# Fitting a minibinder to an acidic, aromatic face of a DUF2958 protein

The site on this bacterial DUF2958 domain-containing protein mixes two kinds of chemistry. Its strands expose aromatic and aliphatic side chains that offer nonpolar packing, but among them sit glutamates, which are costly to cover without a polar partner. A 76-residue helical binder has to accommodate both.

Target sequence: MQLLTKEIEKKLPKLHSQEEVSNPKIIVKFFHPLSSWTWFVVEGGIDPDGDWLFFGLVDGFEKELGYFSLKELKEIRVRGIGIERDKFFGYDHRLEEFN

Starting binder: NLKRAREEAEKSYLAMKEIRKNRSDEKIKKIIKKYFPDVSEEKRKKAAKVIQDFFKSGGLSIDEGQRLLYKALFKQ

Nothing here is measured in a lab: the structures are predicted, and each outcome is computed from the modelled interface.

At the start, the binder's helix 1 lies across target Pro24, Phe55, Leu53 and Tyr67, while its helix 4 meets target Glu62, Glu64, Tyr67, Phe68 and Glu72. Every swap is in the binder, and each mutant is built from the running best and compared with it.

## 1. L2I/R20I/L60N/K75R

This mutant ranks better than the start and becomes the running best. In helix 1, binder Ile2 keeps the leucine's contact with target Pro24 and adds Phe55 and Leu65, plausibly a closer fit to this nonpolar patch. Binder Ile20 gives up a salt bridge to target Glu72, and loop positions 60 and 75 make no lasting contact. No swap can be credited alone.

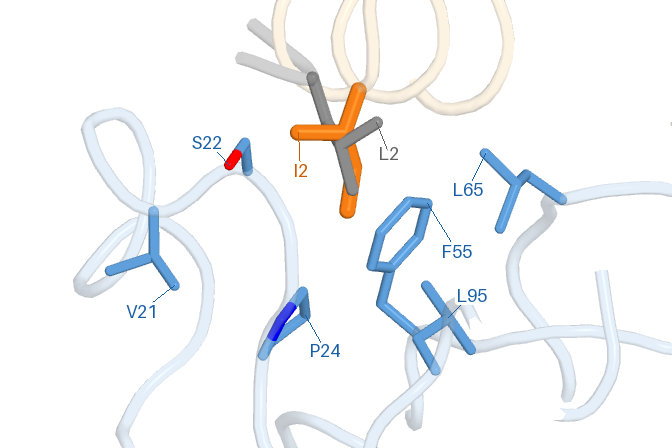
L2I, with the old side chain in gray, the new one in orange and target residues including Pro24, Phe55 and Leu65 in blue. The close-ups each come from a single predicted structure, whose polar contacts are dashed; only those that persist from model to model count as bonds in the text.

## 2. I2M/A9L/K17A/K71F

Computed binding falls sharply. Binder Met2 only grazes target Leu65, while binder Leu9 rests on target Tyr67 as the alanine did. K17A removes salt bridges to target Asp47 and Asp49, and K71F removes helix 4's bridge to target Glu62. Thinner packing and lost charge pairing may both contribute.

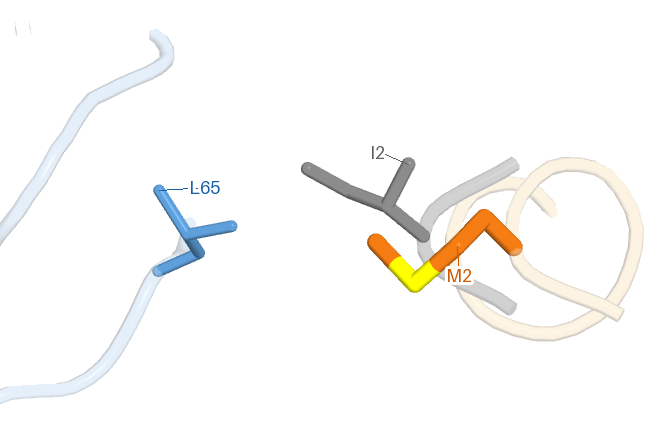
I2M beside target Leu65, with the old binder laid onto the new pose.

## 3. A5Q/R6P/D63Q/R67S

The result is a large predicted loss, with no reliable placement of the binder. In the running best, binder Arg6 pairs with target Glu43 and lies against Phe55 and Tyr67. Proline cannot replace that charge and tends to break helices, making it a natural suspect. However, the other swaps also alter residues touching target Leu65, Glu72 and Glu64.

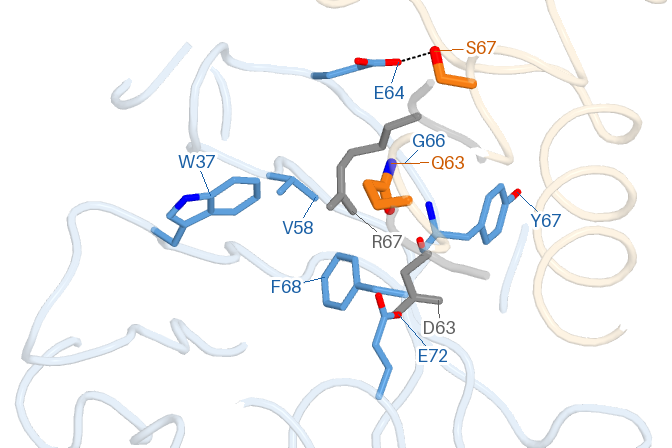
D63Q and R67S near target Trp37, Glu64, Phe68 and Glu72.

## 4. E10K/D63R/R67S/K71S

These swaps rank far worse and leave the binding mode uncertain. They reverse the charge of binder Glu10, which hydrogen-bonds to target His16, and of binder Asp63, which sits against target Phe68 and Glu72. They also remove basic side chains facing target Glu64 and Glu62. Arginine near Glu72 looks attractive on charge alone, but it does not rescue this combination.

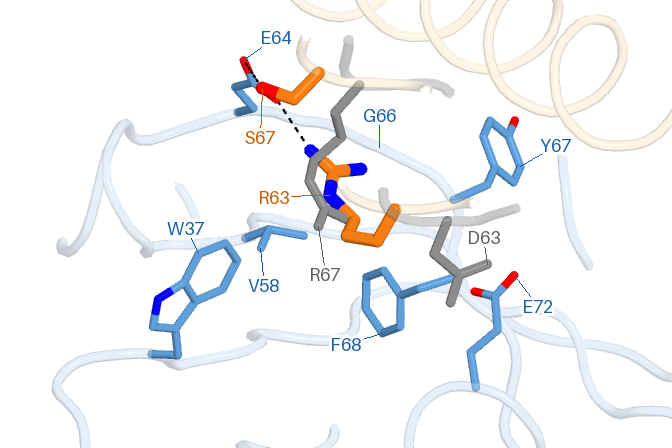
D63R and R67S with target Trp37, Glu64, Phe68 and Glu72.

## 5. I62M/D63Q

Computed binding goes down. At the start of helix 4, binder Asp63 hydrogen-bonds to the backbone of target Ser69, and the backbone of binder residues 62 and 63 bonds to target Glu72. Met62 and Gln63 merely pack against that glutamate, with Gln63 also reaching target Trp39, and binder Ser61 loses its bond to Glu72 too. Relieving the like-charge contact apparently does not repay the lost hydrogen bonds.

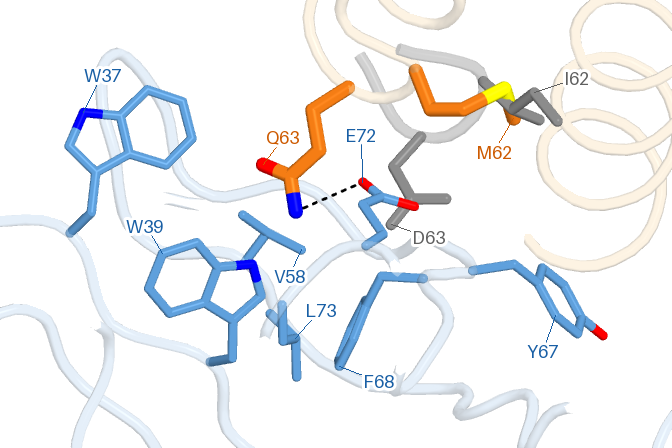
D63Q and I62M among target Trp39, Phe68 and Glu72.

## 6. K49Q/I62M/D63Q

This mutant also ranks worse. Binder position 49, in helix 3, stays off the target with either side chain. Binder Gln63 retains a backbone bond to target Glu72, but the bonds from binder Ser61 and residue 62 disappear, as does the one to target Ser69. The disturbed network is again the likely cause.

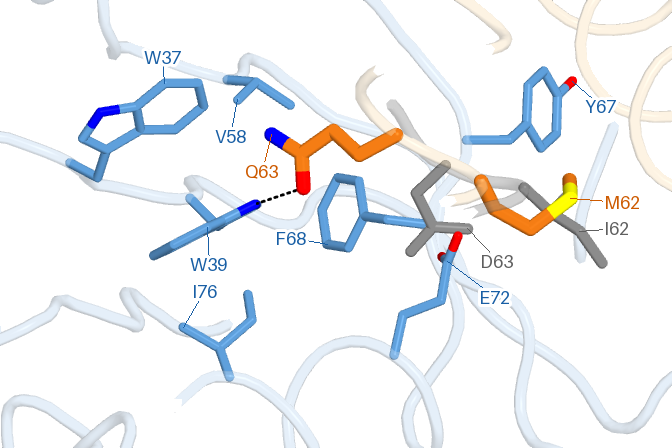
D63Q and I62M near target Tyr67, Phe68 and Glu72.

## 7. D63Q/R67S/K71S

Predicted binding is about level, and the running best stays. Binder Gln63 now hydrogen-bonds to target Trp39, Glu72 and the Tyr67 backbone, while binder Ser67 bonds to target Glu64. These and a new bond from binder Tyr13 to Glu72 may offset the losses, which include binder Lys71's salt bridge to target Glu62. Asp63 is thus replaceable in at least one setting.

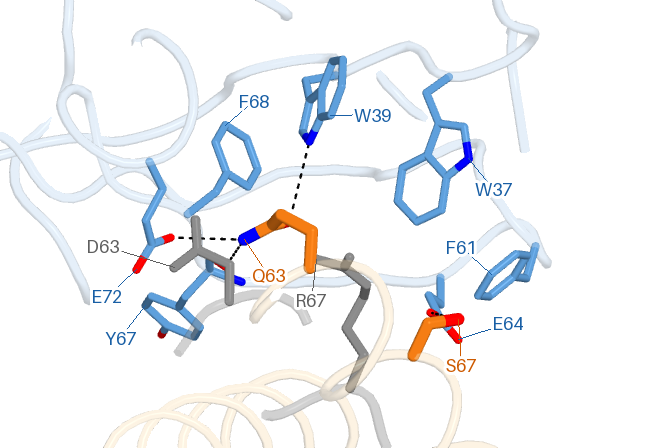
D63Q and R67S with target Trp37, Trp39, Glu64 and Glu72.

## 8. K27S/I62M/D63Q

The combination gives a predicted loss. Binder position 27, in helix 2, has no stable target contact before or after. Binder Gln63 hydrogen-bonds to target Trp39, but binder residues 61 to 63 lose their bonds to target Glu72. Three backgrounds now associate the I62M/D63Q pair with a worse rank.

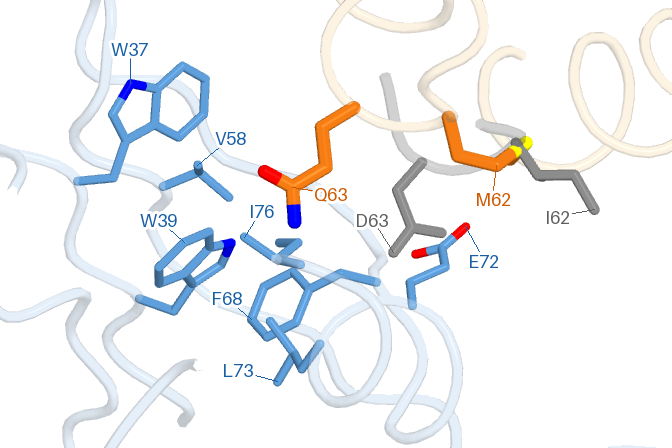
D63Q and I62M beside target Trp39, Phe68 and Glu72.

## 9. R6K/K17W/Q66S/K71Y

Computed binding drops steeply, and no dependable pose emerges. Lysine keeps binder Arg6's charge but lacks the flat guanidinium group that suits target Phe55 and Tyr67. Serine is probably too short to copy binder Gln66's bond to the Tyr67 backbone, and the aromatics replace lysines paired with target Asp47, Asp49 and Glu62. Any of these could matter.

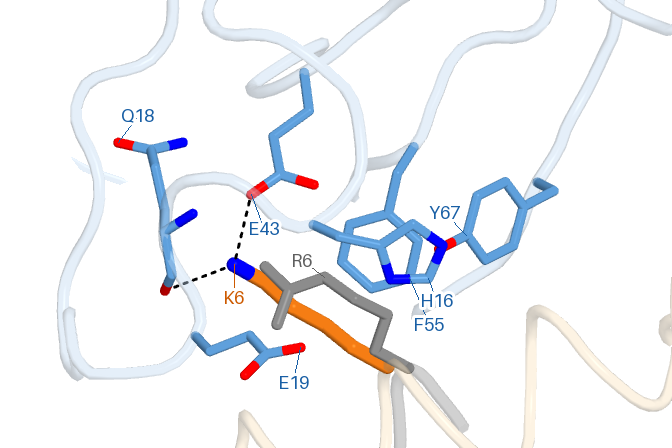
R6K near target Glu43, Phe55 and Tyr67.

## 10. E8Q/R67S

The pair ranks far worse. Binder position 8, in helix 1, makes no persistent contact, whereas binder Arg67 lies against target Trp37 and Glu64. Ser67 bonds to Glu64 but leaves the tryptophan, and binder Asp63 loses its bond to target Ser69. R67S is the likelier cause, although its tolerance in mutant 7 suggests that its cost depends on its neighbours.

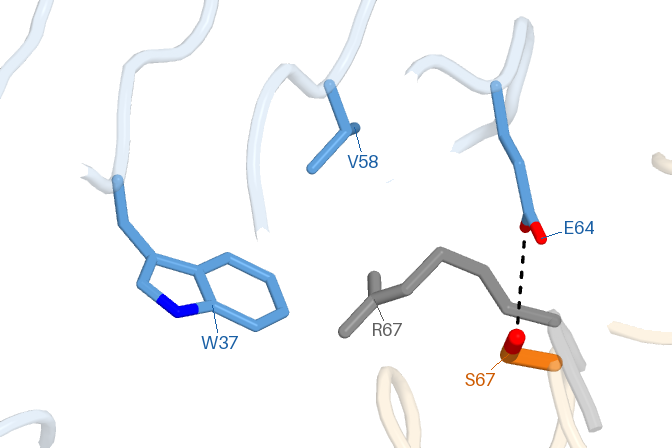
R67S with target Trp37, Val58 and Glu64.

## 11. I2Y/E10D/Y13W

A large predicted loss follows, with no trustworthy docking to inspect. All three swaps alter helix 1's contact face. Tyrosine may crowd the patch at target Pro24, Phe55 and Leu65, aspartate shortens the reach toward target His16, and tryptophan enlarges the ring against target Leu53 and Tyr67. Keeping a residue's general chemical class evidently need not preserve the fit.

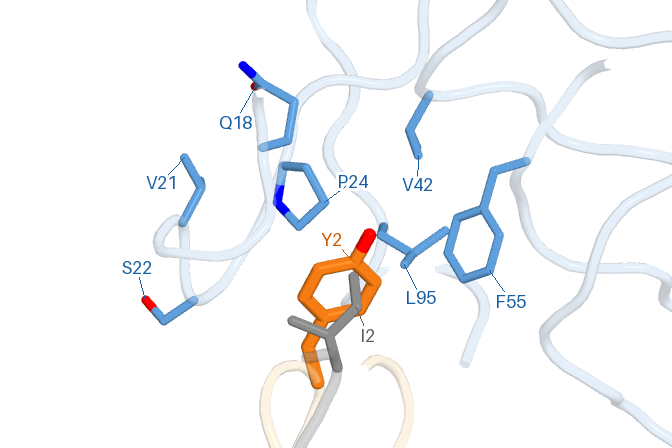
I2Y beside target Ser22, Pro24 and Phe55.

## 12. S12V/K71S

Computed binding rises sharply, and both swaps join the running best. Binder Val12, in helix 1, stays clear of the target, and binder Ser71 trades a salt bridge to target Glu62 for a faint contact, so the direct contacts do not explain the gain. Elsewhere, binder Arg67 gains a salt bridge to target Glu64, binder Arg6 bonds to the target's Gln18 backbone, and binder Glu10 switches its bond from target His16 to Tyr67. The helices may be seated better.

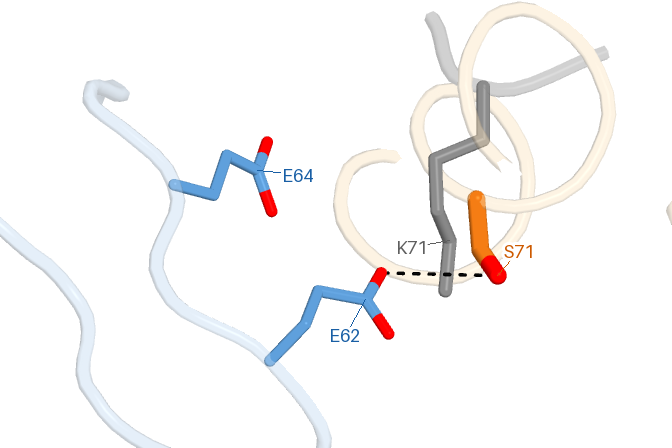
K71S near target Glu62 and Glu64.

## 13. I2L/N60D/D63T/R67Q

This mutant ranks worse. Binder Leu2 loses target Leu65, and binder Thr63 packs against target Trp37 and Trp39 without the aspartate's hydrogen bonds. Binder Gln67 finds the backbone of target Val58, Phe61 and Glu62 but cannot form a salt bridge with Glu64. Binder Asp60 stays off the interface. The new contacts seem not to cover the losses.

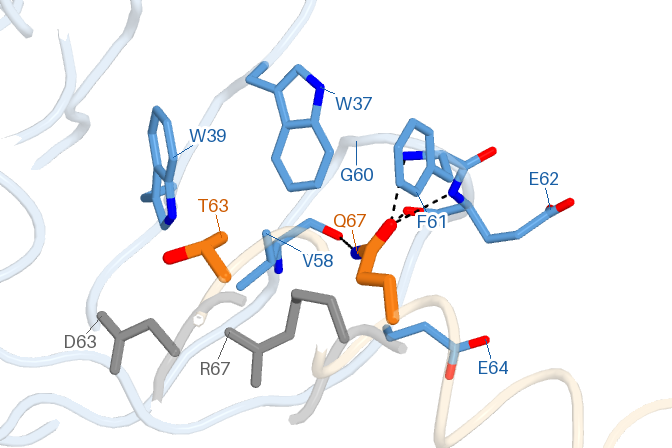
R67Q and D63T with target Trp37, Trp39, Phe61 and Glu64.

## 14. K49Q/I62M/D63Q

On the newer running best, the swaps of mutant 6 bring a large predicted loss. Binder Gln49 remains away from the target, binder Met62 packs against target Glu72 without a backbone bond, and binder Gln63 only brushes its surroundings. Binder Arg6 and Glu10 also lose their recently gained bonds, suggesting that the disturbance reaches helix 1.

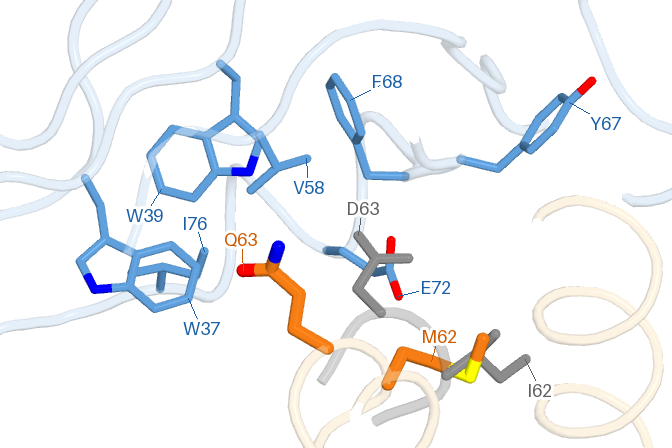
D63Q and I62M near target Trp37, Trp39, Val58 and Glu72.

## 15. A5Q/F54Y/I62M

The three swaps give a predicted gain and are carried forward. Binder Gln5 keeps the alanine's contact with target Leu65 and reaches a hydrogen bond with target Asn99, a plausible source of the gain. Binder Tyr54, in helix 3, has no lasting target contact. With Asp63 present, binder Met62 retains its backbone bond to target Glu72, which points to D63Q, or its pairing with methionine, in the earlier losses.

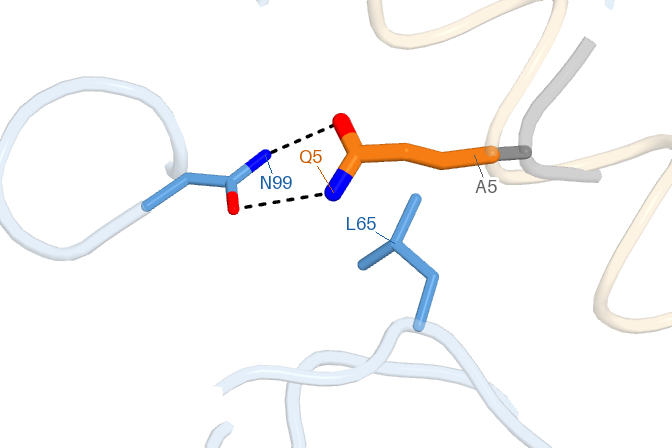
A5Q with target Leu65 and Asn99.

## 16. A9G/E10N/R67N/R75K

Computed binding goes far down. Binder Gly9 weakens packing on target Leu65 and may loosen helix 1, while binder Asn10 loses the hydrogen bond to target Tyr67. Binder Asn67 makes hydrogen bonds but forfeits the salt bridge to target Glu64. Binder Arg75 pairs with target Glu62 in the running best, whereas Lys75 only touches it. The damage is probably shared.

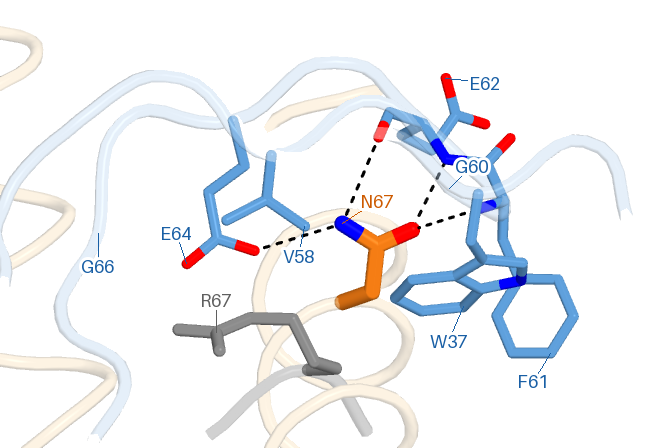
R67N among target Trp37, Phe61, Glu62 and Glu64.

## 17. R6Y/M62H/D63H/Q66Y

This mutant ranks far worse, and its position on the target is unresolved. Rings replace binder Arg6, which pairs with target Glu43, binder Met62 and Asp63 at target Glu72, and binder Gln66 at target Tyr67. Their bulk and rigidity may be incompatible with these closely spaced polar contacts.

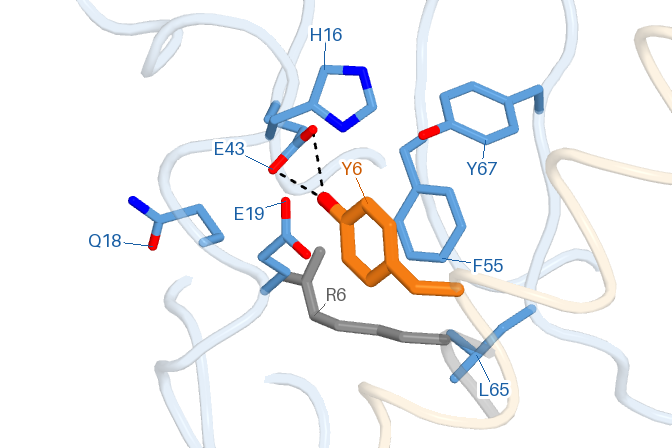
R6Y near target Gln18, Glu43 and Phe55.

## 18. Q5S/A9V

The outcome is a large predicted loss, and the binder shifts on the target. Binder Ser5 loses both target Leu65 and Asn99, binder Val9 touches target Tyr67 instead of Leu65, and binder Ile2 leaves its patch. Since alanine serves at position 5 in earlier designs, shortening alone seems an incomplete explanation, and the branched valine may push helix 1 aside.

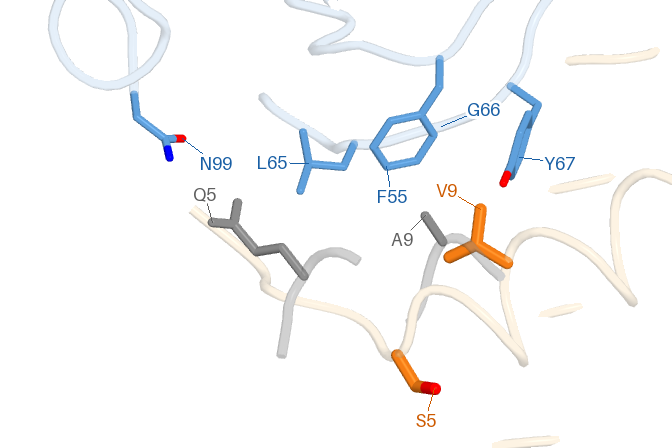
A9V and Q5S with target Leu65, Tyr67 and Asn99.

## 19. D63Q/Q66I/R67S/R75L

Computed binding decreases greatly. Binder Gln63 bonds to target Trp39 and Glu72, but binder Ile66 has no side-chain group to bond with the target's Tyr67 backbone. Binder Ser67 and Leu75 give up salt bridges to target Glu64 and Glu62. Helix 4 probably loses too much of its polar pairing with this strand.

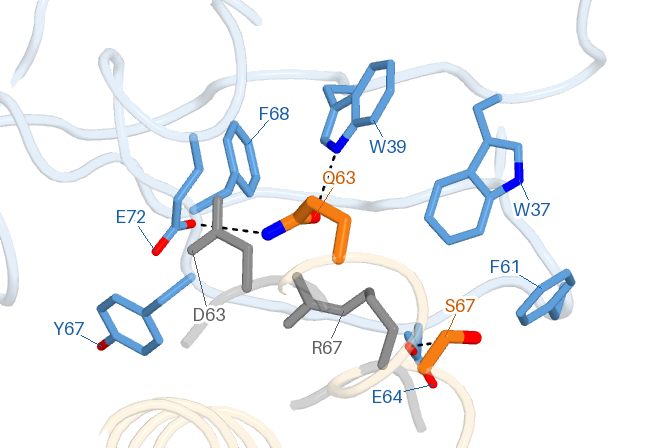
R67S and D63Q near target Trp39, Phe61, Glu64 and Glu72.

## The resulting design

Mutant 15 is the overall best, ranking far better than the start with a confidently predicted interface. It carries L2I/A5Q/S12V/R20I/F54Y/L60N/I62M/K71S/K75R.

Final binder: NIKRQREEAEKVYLAMKEIIKNRSDEKIKKIIKKYFPDVSEEKRKKAAKVIQDYFKSGGNSMDEGQRLLYSALFRQ

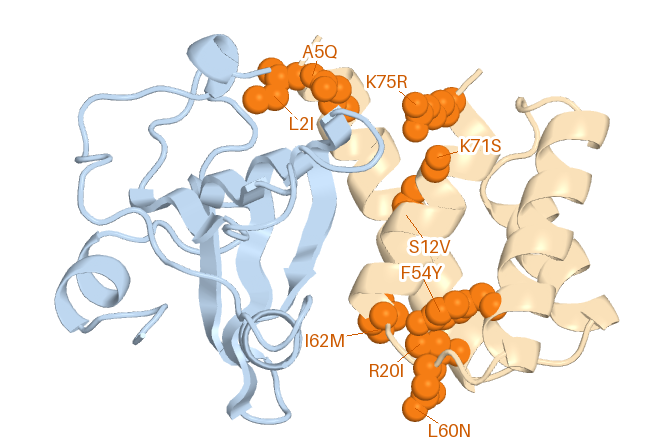
The final complex, with the target in pale blue, the binder in pale orange and side chains that differ from the start as orange spheres.

## What this target wants

On binder helix 1, the predictions favor a close fit: Ile2 against target Pro24 and Leu65, a small Ala9 over Leu65, and Tyr13 against target Leu53 and Tyr67. Polar side chains with enough reach complete this face, with binder Gln5 meeting target Asn99, Arg6 meeting Glu43 and Glu10 meeting Tyr67.

At the start of helix 4, they favor binder Ser61 and the backbone of residues 62 and 63 bonded to target Glu72. Aspartate is the safest choice at 63 despite the like charge, while 62 accepts isoleucine or methionine. Farther along, they favor binder Gln66 on the target's Tyr67 backbone, Arg67 spanning target Trp37 and Glu64, and Ser71 with Arg75 at target Glu62.

Because every mutant combines swaps, these preferences are inferences. The predictions argue against crowding helix 1 or giving it proline or glycine, replacing Arg6, putting rings at helix 4's polar contacts, and stripping the arginines that face the target's glutamates.